A phenylalanine on a loop of the target, a glycoside hydrolase from Flavobacteriaceae, lies among several side chains of the starting nanobody. All structures and binding outcomes described here come from computation, not measurement.

Target sequence: MKRTLFCIFFSVLILSCSSSKKVVSSNKSITKADKIVANALRYKGVKYKFGGTTRRGMDCSGVIYVAFGQENFSLPRVSRDMAKKGTKISLKKAQKGDLLFFKTDKNSRRINHVGLIVSTKKGQIRFIHSTTSRGVIISSLSEKYWYKSYVKATKVL

Starting nanobody: QVQLQESGGGLVQAGGSLRLSCAASGRTSSISATGWFRQAPGKEREFVAAVDWKDGSTYNADSVKGRFTISRDNAKNTVSLQMNSLKPEDTAVYYCAAMVTIDGPGPYNEYWGQGTQVTVSS

Residues are numbered sequentially along each chain, not by an antibody scheme, which makes that phenylalanine target Phe50. Each candidate is built from and compared with the template, the best nanobody so far.

The first candidate has glutamine in place of both Met99 and Asn109 in CDR3. Met99 rests against target Tyr48 and Phe50, while Asn109 hydrogen-bonds to target Asp105 and Asn112. The candidate is predicted to bind more tightly and becomes the template. Gln99 keeps both aromatic contacts and adds a hydrogen bond to Tyr48, and Gln109 bonds to target Asp105 and Ser108. Either amide could account for the gain.

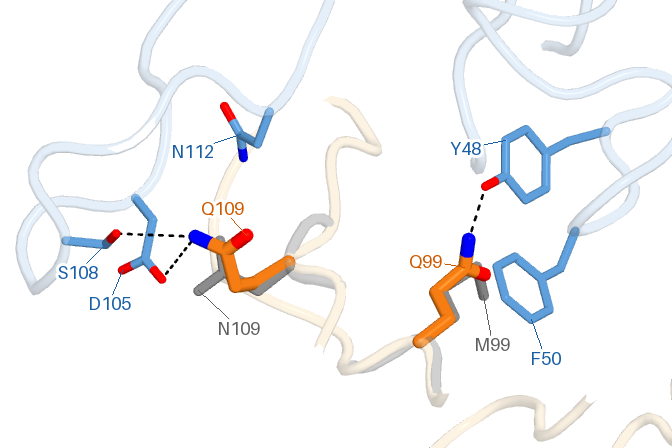
Glutamines in place of Met99 and Asn109 near target Tyr48, Phe50 and Asp105, with old side chains gray, new ones orange and target residues blue. Throughout, dashed lines are the polar contacts of just the one model drawn; the text goes by what most predictions agree on, which may be fewer bonds.

Tyrosine in place of Ala50 enlarges a CDR2 residue that just grazes target Phe50. This is a far poorer predicted binder. No reliable model of the complex emerges, though the ring may simply lack room.

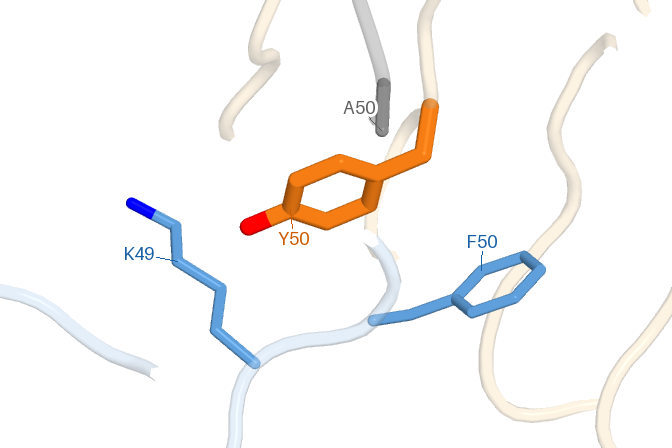
Tyrosine in place of Ala50, with target Lys49 and Phe50.

In CDR3, isoleucine in place of Gly104 alters a residue in marginal contact with target Tyr145. Predicted binding is much weaker. The isoleucine only brushes target Ser133, and nanobody Ile102 leaves target Thr104. The loop may depend on glycine's backbone freedom.

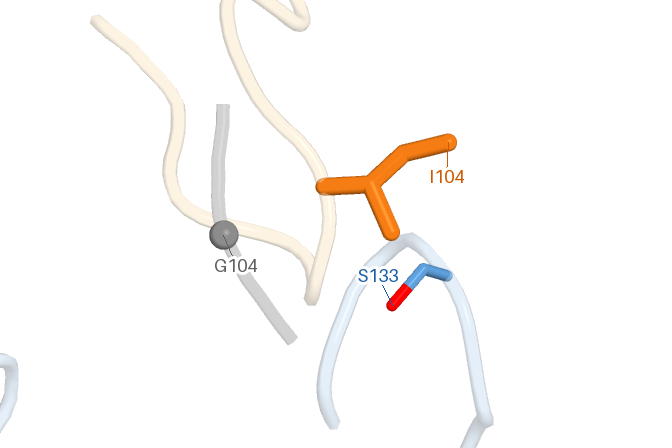
Isoleucine in place of Gly104 near target Ser133, with the template overlaid on the new pose.

Another candidate carries lysine in place of Ala33, a CDR1 residue lying against target Phe50. It is predicted to bind far more weakly. Lysine still touches the ring, but a long, charged side chain probably suits this nonpolar spot less well than a methyl group.

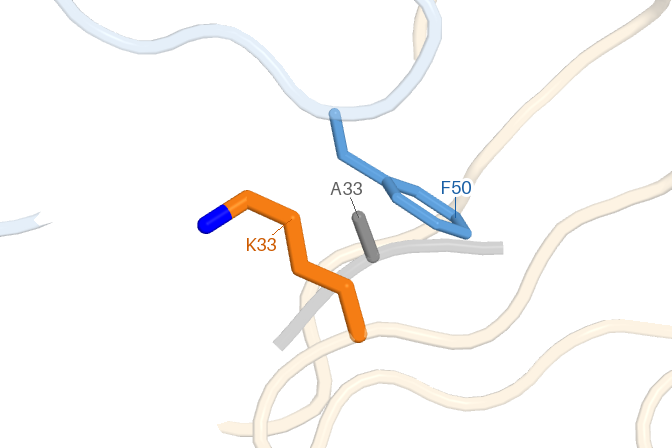
Lysine in place of Ala33, with target Phe50.

Phenylalanine in place of Gly106 changes a CDR3 residue whose backbone hydrogen-bonds to target Thr132. The result is a poorer predicted binder. The ring meets target Thr131, Ile137, Tyr145 and Trp146, but the backbone bond disappears, as does the bond from nanobody Gln109 to target Asp105. The added packing apparently fails to repay those losses.

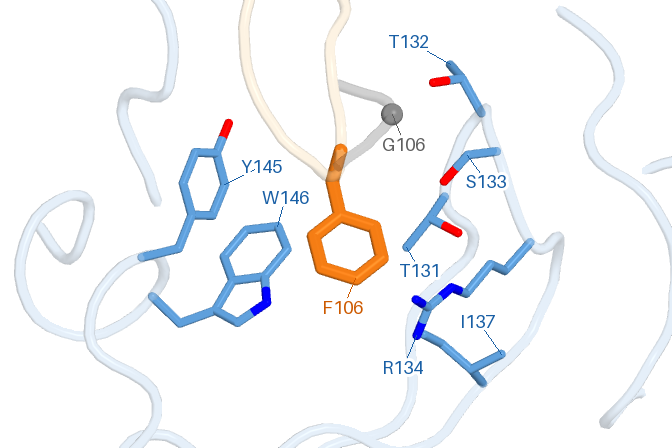
Phenylalanine in place of Gly106, with target Thr131, Thr132, Ile137, Tyr145 and Trp146.

With valine in place of Tyr59, the mutation falls on a CDR2 residue that touches target Lys49 and hydrogen-bonds to the backbone of target Phe50. Predicted binding is tighter, and this candidate becomes the template. Valine keeps only the Lys49 contact, but nanobody Ala50 now meets target Phe50, nanobody Phe37 meets target Val78, and nanobody Arg45 forms a salt bridge with target Asp81. The smaller side chain may let this whole face settle closer.

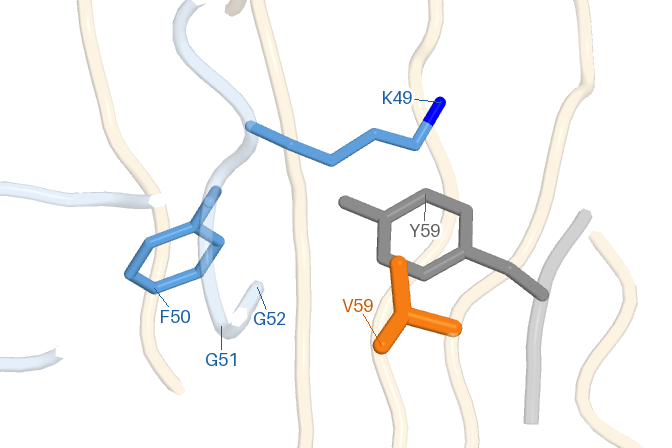
Valine in place of Tyr59, with target Lys49, Phe50, Gly51 and Gly52.

Next comes tryptophan in place of Gln109, whose side chain hydrogen-bonds to target Asp105. The candidate is a much poorer predicted binder. Its placement on the target is too uncertain to interpret, so excess bulk is only a possible cause.

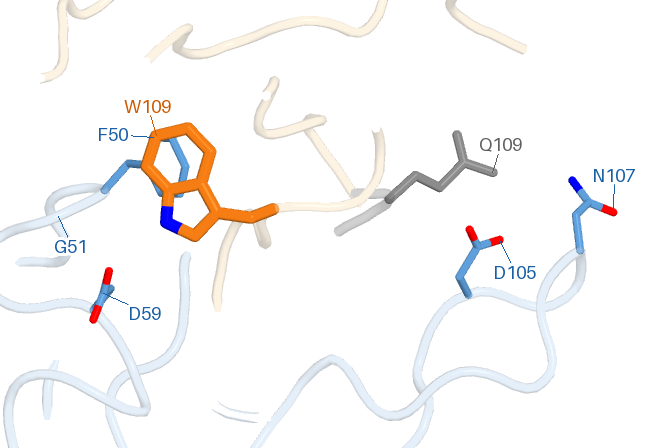
Tryptophan in place of Gln109, overlaid on the template's pose near target Asp105 and Asn107.

Leucine in place of Gln109 alters the same partner of target Asp105. Predicted binding is essentially unchanged, and glutamine stays. Leucine lies against Asp105 without a hydrogen bond, suggesting that size matters more here than the bond does.

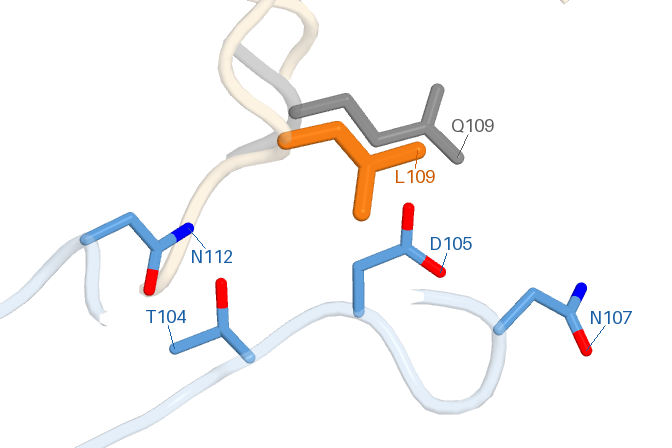
Leucine in place of Gln109, with target Thr104, Asp105, Asn107 and Asn112.

Glycine in place of Pro107 removes a CDR3 ring that sits against target Thr104 and Tyr145. This candidate is predicted to bind more tightly and takes over as the template. The Gly107 backbone hydrogen-bonds to target Thr132 and Tyr145, and nanobody Pro105 gains backbone bonds to target Thr132 and Ser133. Proline restricts the chain and lacks an amide hydrogen, so its removal plausibly frees the loop to pair with the target.

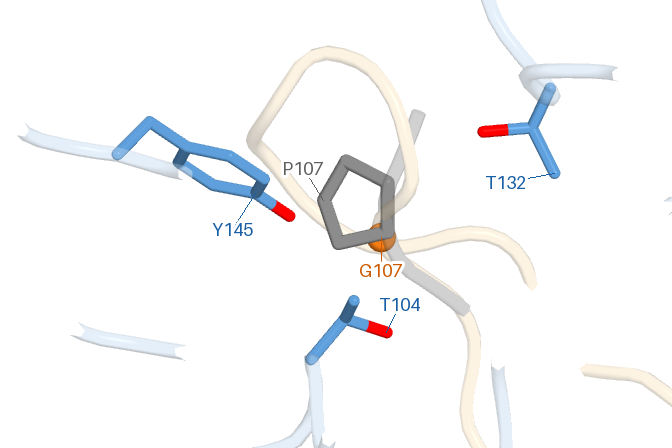
Glycine in place of Pro107, with target Thr104, Thr132 and Tyr145.

A double mutation puts arginine in place of Gly35 in CDR1 and histidine in place of Tyr108 in CDR3. Gly35 scarcely reaches target Phe50, while Tyr108 bonds to target Asn112 and touches target Thr132. Together they make a far poorer predicted binder. Histidine preserves those contacts. Arginine meets Phe50 and pairs with target Asp59, but approaches the positive target Arg77, and nanobody Phe37 loses Phe50. Arginine is the likelier cause, although neither mutation is tested alone.

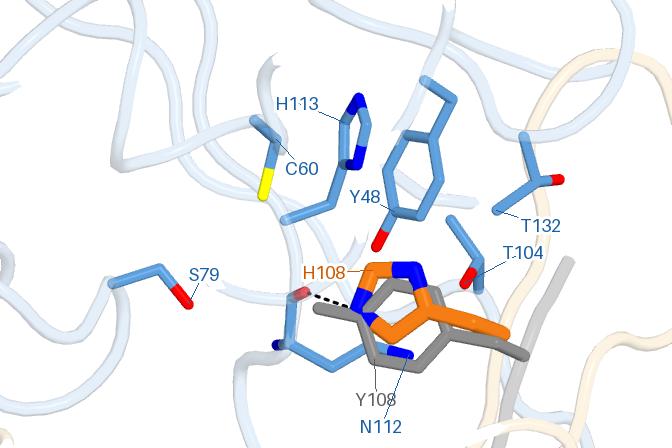
Histidine in place of Tyr108, with target Tyr48, Asn112, His113 and Thr132.

Aspartate in place of Tyr108 comes with serine in place of Glu110. These CDR3 residues originally bond to target Asn112 and form a salt bridge with target Arg80, respectively. The candidate is predicted to bind more weakly. Asp108 hydrogen-bonds to target Tyr48 but lies near the negative target Asp59, and Ser110 gives up the salt bridge. Either change in charge could be responsible.

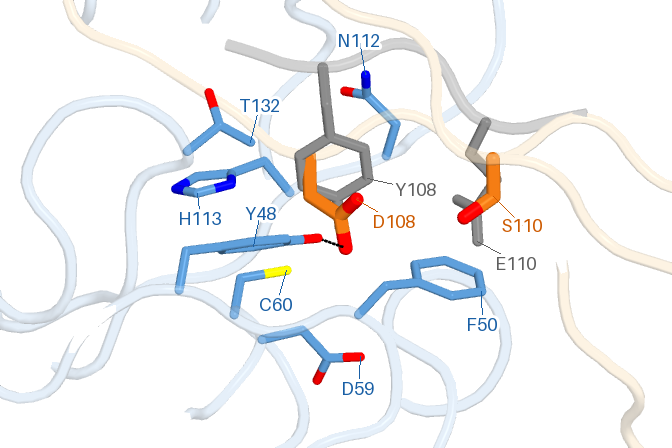
Aspartate in place of Tyr108 and serine in place of Glu110 near target Tyr48, Asp59 and Asn112, with the template overlaid on the new pose.

Leucine in place of Ile102 reshapes a CDR3 side chain resting on target Asp105. The prediction hardly moves, and isoleucine is retained. Leucine makes the same contact, so the exact branching seems unimportant.

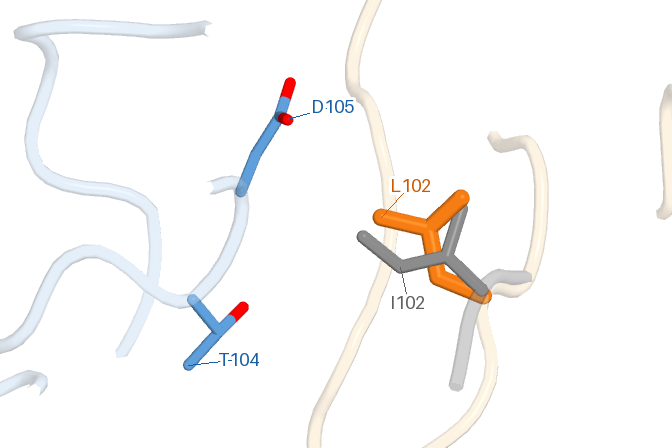
Leucine in place of Ile102, with target Thr104 and Asp105.

In CDR2, tryptophan in place of Asp52 changes a residue that only skims target Lys49. This is a poorer predicted binder. The indole lies against target Lys49 and Phe50, added contacts that do not explain the decline.

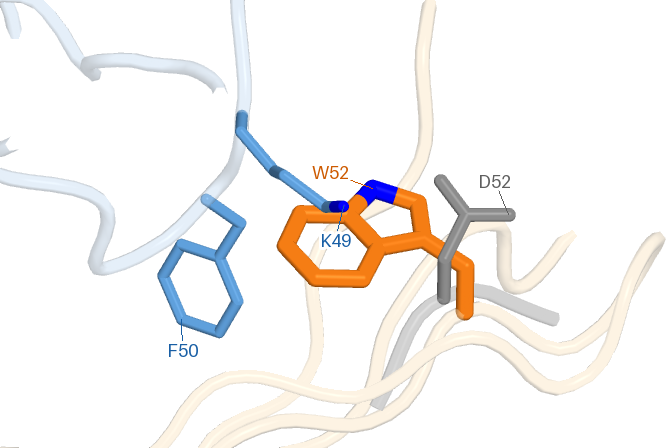
Tryptophan in place of Asp52, with target Lys49 and Phe50.

Tyrosine in place of Ile102 returns to the contact with target Asp105. Predicted binding weakens. Tyrosine hydrogen-bonds to the target backbone at Thr104, Asp105 and Lys106, while nanobody Gly107 loses its bond to target Thr132. Leucine at this position loses that bond harmlessly, so the cost may lie in accommodating a larger, more polar side chain.

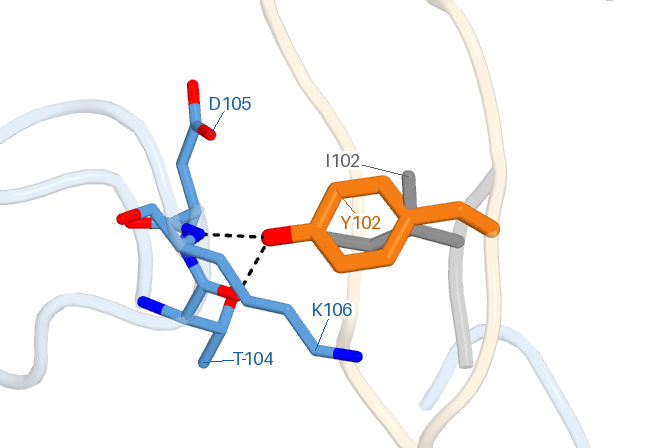
Tyrosine in place of Ile102, with target Thr104, Asp105 and Lys106.

Another candidate has serine in place of Gly106, whose backbone now bonds to target Thr104. It is predicted to bind about as tightly, and glycine remains. Serine keeps that bond, touches target Thr131 and Trp146, and bonds to the backbone of target Thr132. Nanobody Pro105 and Gly107 each lose a bond to Thr132, so gains and losses may cancel.

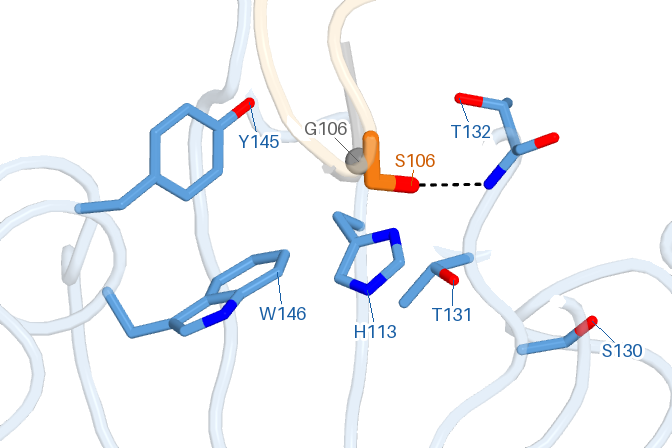
Serine in place of Gly106, with target Thr131, Thr132 and Trp146.

Arginine in place of Tyr108 brings a positive charge to a residue touching target Asn112 and Thr132. Predicted binding stays level, and the template keeps tyrosine. Arginine retains the bonds to Asn112 and adds others to target Tyr48 and His113, suggesting that an aromatic ring is dispensable here.

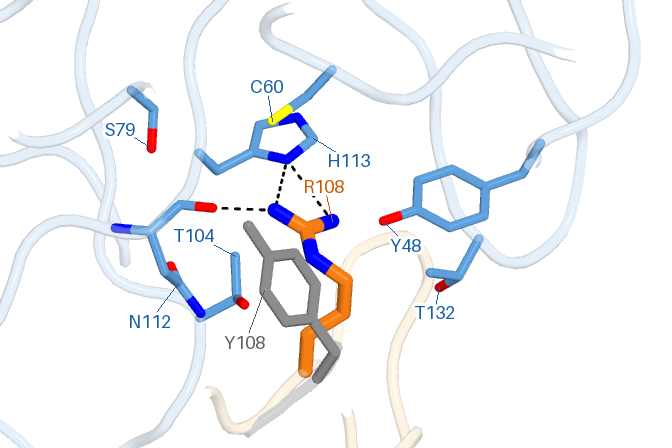
Arginine in place of Tyr108, with target Tyr48, Asn112, His113 and Thr132.

Asparagine in place of Ala50 is combined with valine in place of Ala97 in CDR3. The first alanine rests on target Phe50, and the second grazes it. The combination is a poorer predicted binder. Both new side chains touch Phe50, and asparagine bonds to its backbone. Crowding is plausible, but cannot be assigned to either mutation.

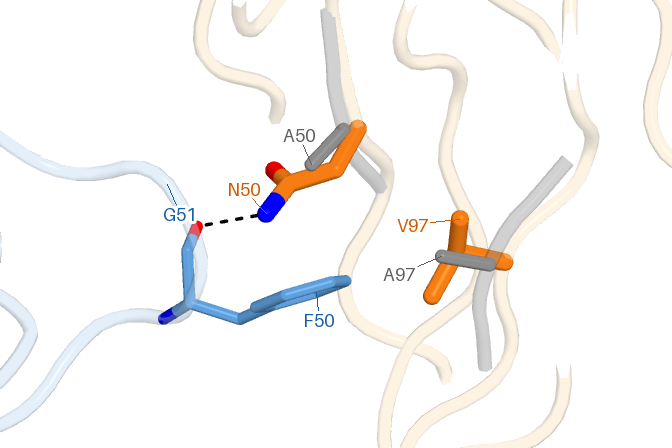
Asparagine in place of Ala50 and valine in place of Ala97, with target Phe50 and Gly51.

Aspartate in place of Gly35 adds a side chain where the nanobody lightly touches target Phe50. The candidate is predicted to bind far more weakly. There is no dependable structure to inspect, but burying a charge beside the ring would probably be costly.

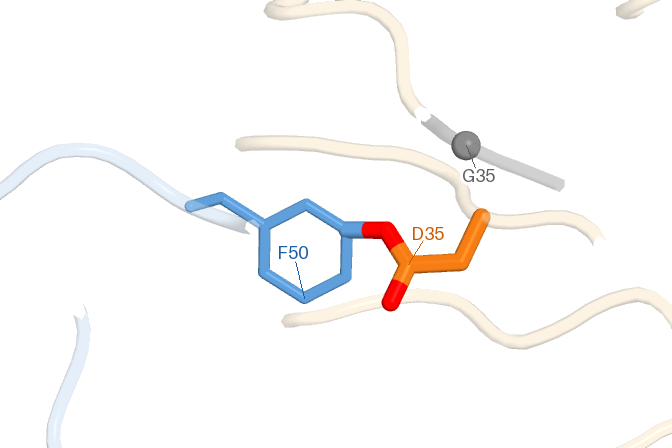
Aspartate in place of Gly35, with target Phe50.

The best design overall carries Val59, Gln99, Gly107 and Gln109. It is a far better predicted binder than the starting nanobody, and its interface is modelled with confidence.

Final nanobody: QVQLQESGGGLVQAGGSLRLSCAASGRTSSISATGWFRQAPGKEREFVAAVDWKDGSTVNADSVKGRFTISRDNAKNTVSLQMNSLKPEDTAVYYCAAQVTIDGPGGYQEYWGQGTQVTVSS

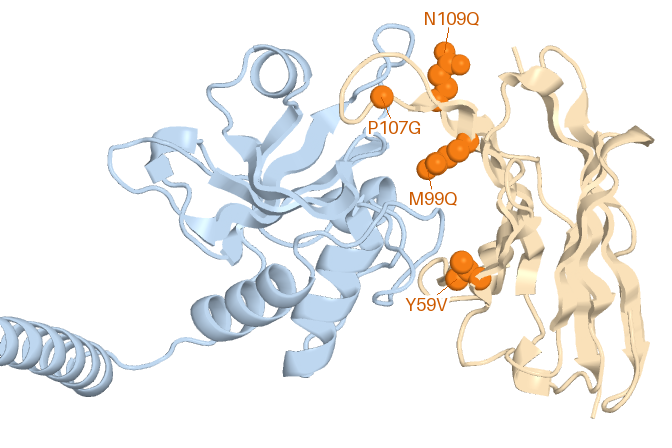
The final complex, with the target pale blue, the nanobody pale orange and side chains that differ from the start as orange spheres.

Against this target, the predictions favor a cradle for Phe50 built from nanobody Ala33, Phe37, Ala50 and Gln99, with positions 33, 35 and 50 kept small and uncharged. Gln99 also offers an amide to target Tyr48, and compact Val59 suits target Lys49. Framework Phe37 and Trp112 cover target Val78, while nanobody Glu44, Arg45 and Glu110 complement the charges of target Lys85, Asp81 and Arg80.

In CDR3, they favor glycine at 104 and 107 and glycine or serine at 106, in a loop whose backbone bonds to target Thr104, Thr132, Ser133 and Tyr145. Tyrosine or arginine serves at 108 beside target Asn112, and medium-sized side chains at 102 and 109 suit target Asp105. They disfavor new charges beside target Phe50 and large aromatic residues at nanobody positions 50, 52, 102, 106 and 109, even where those rings add contacts.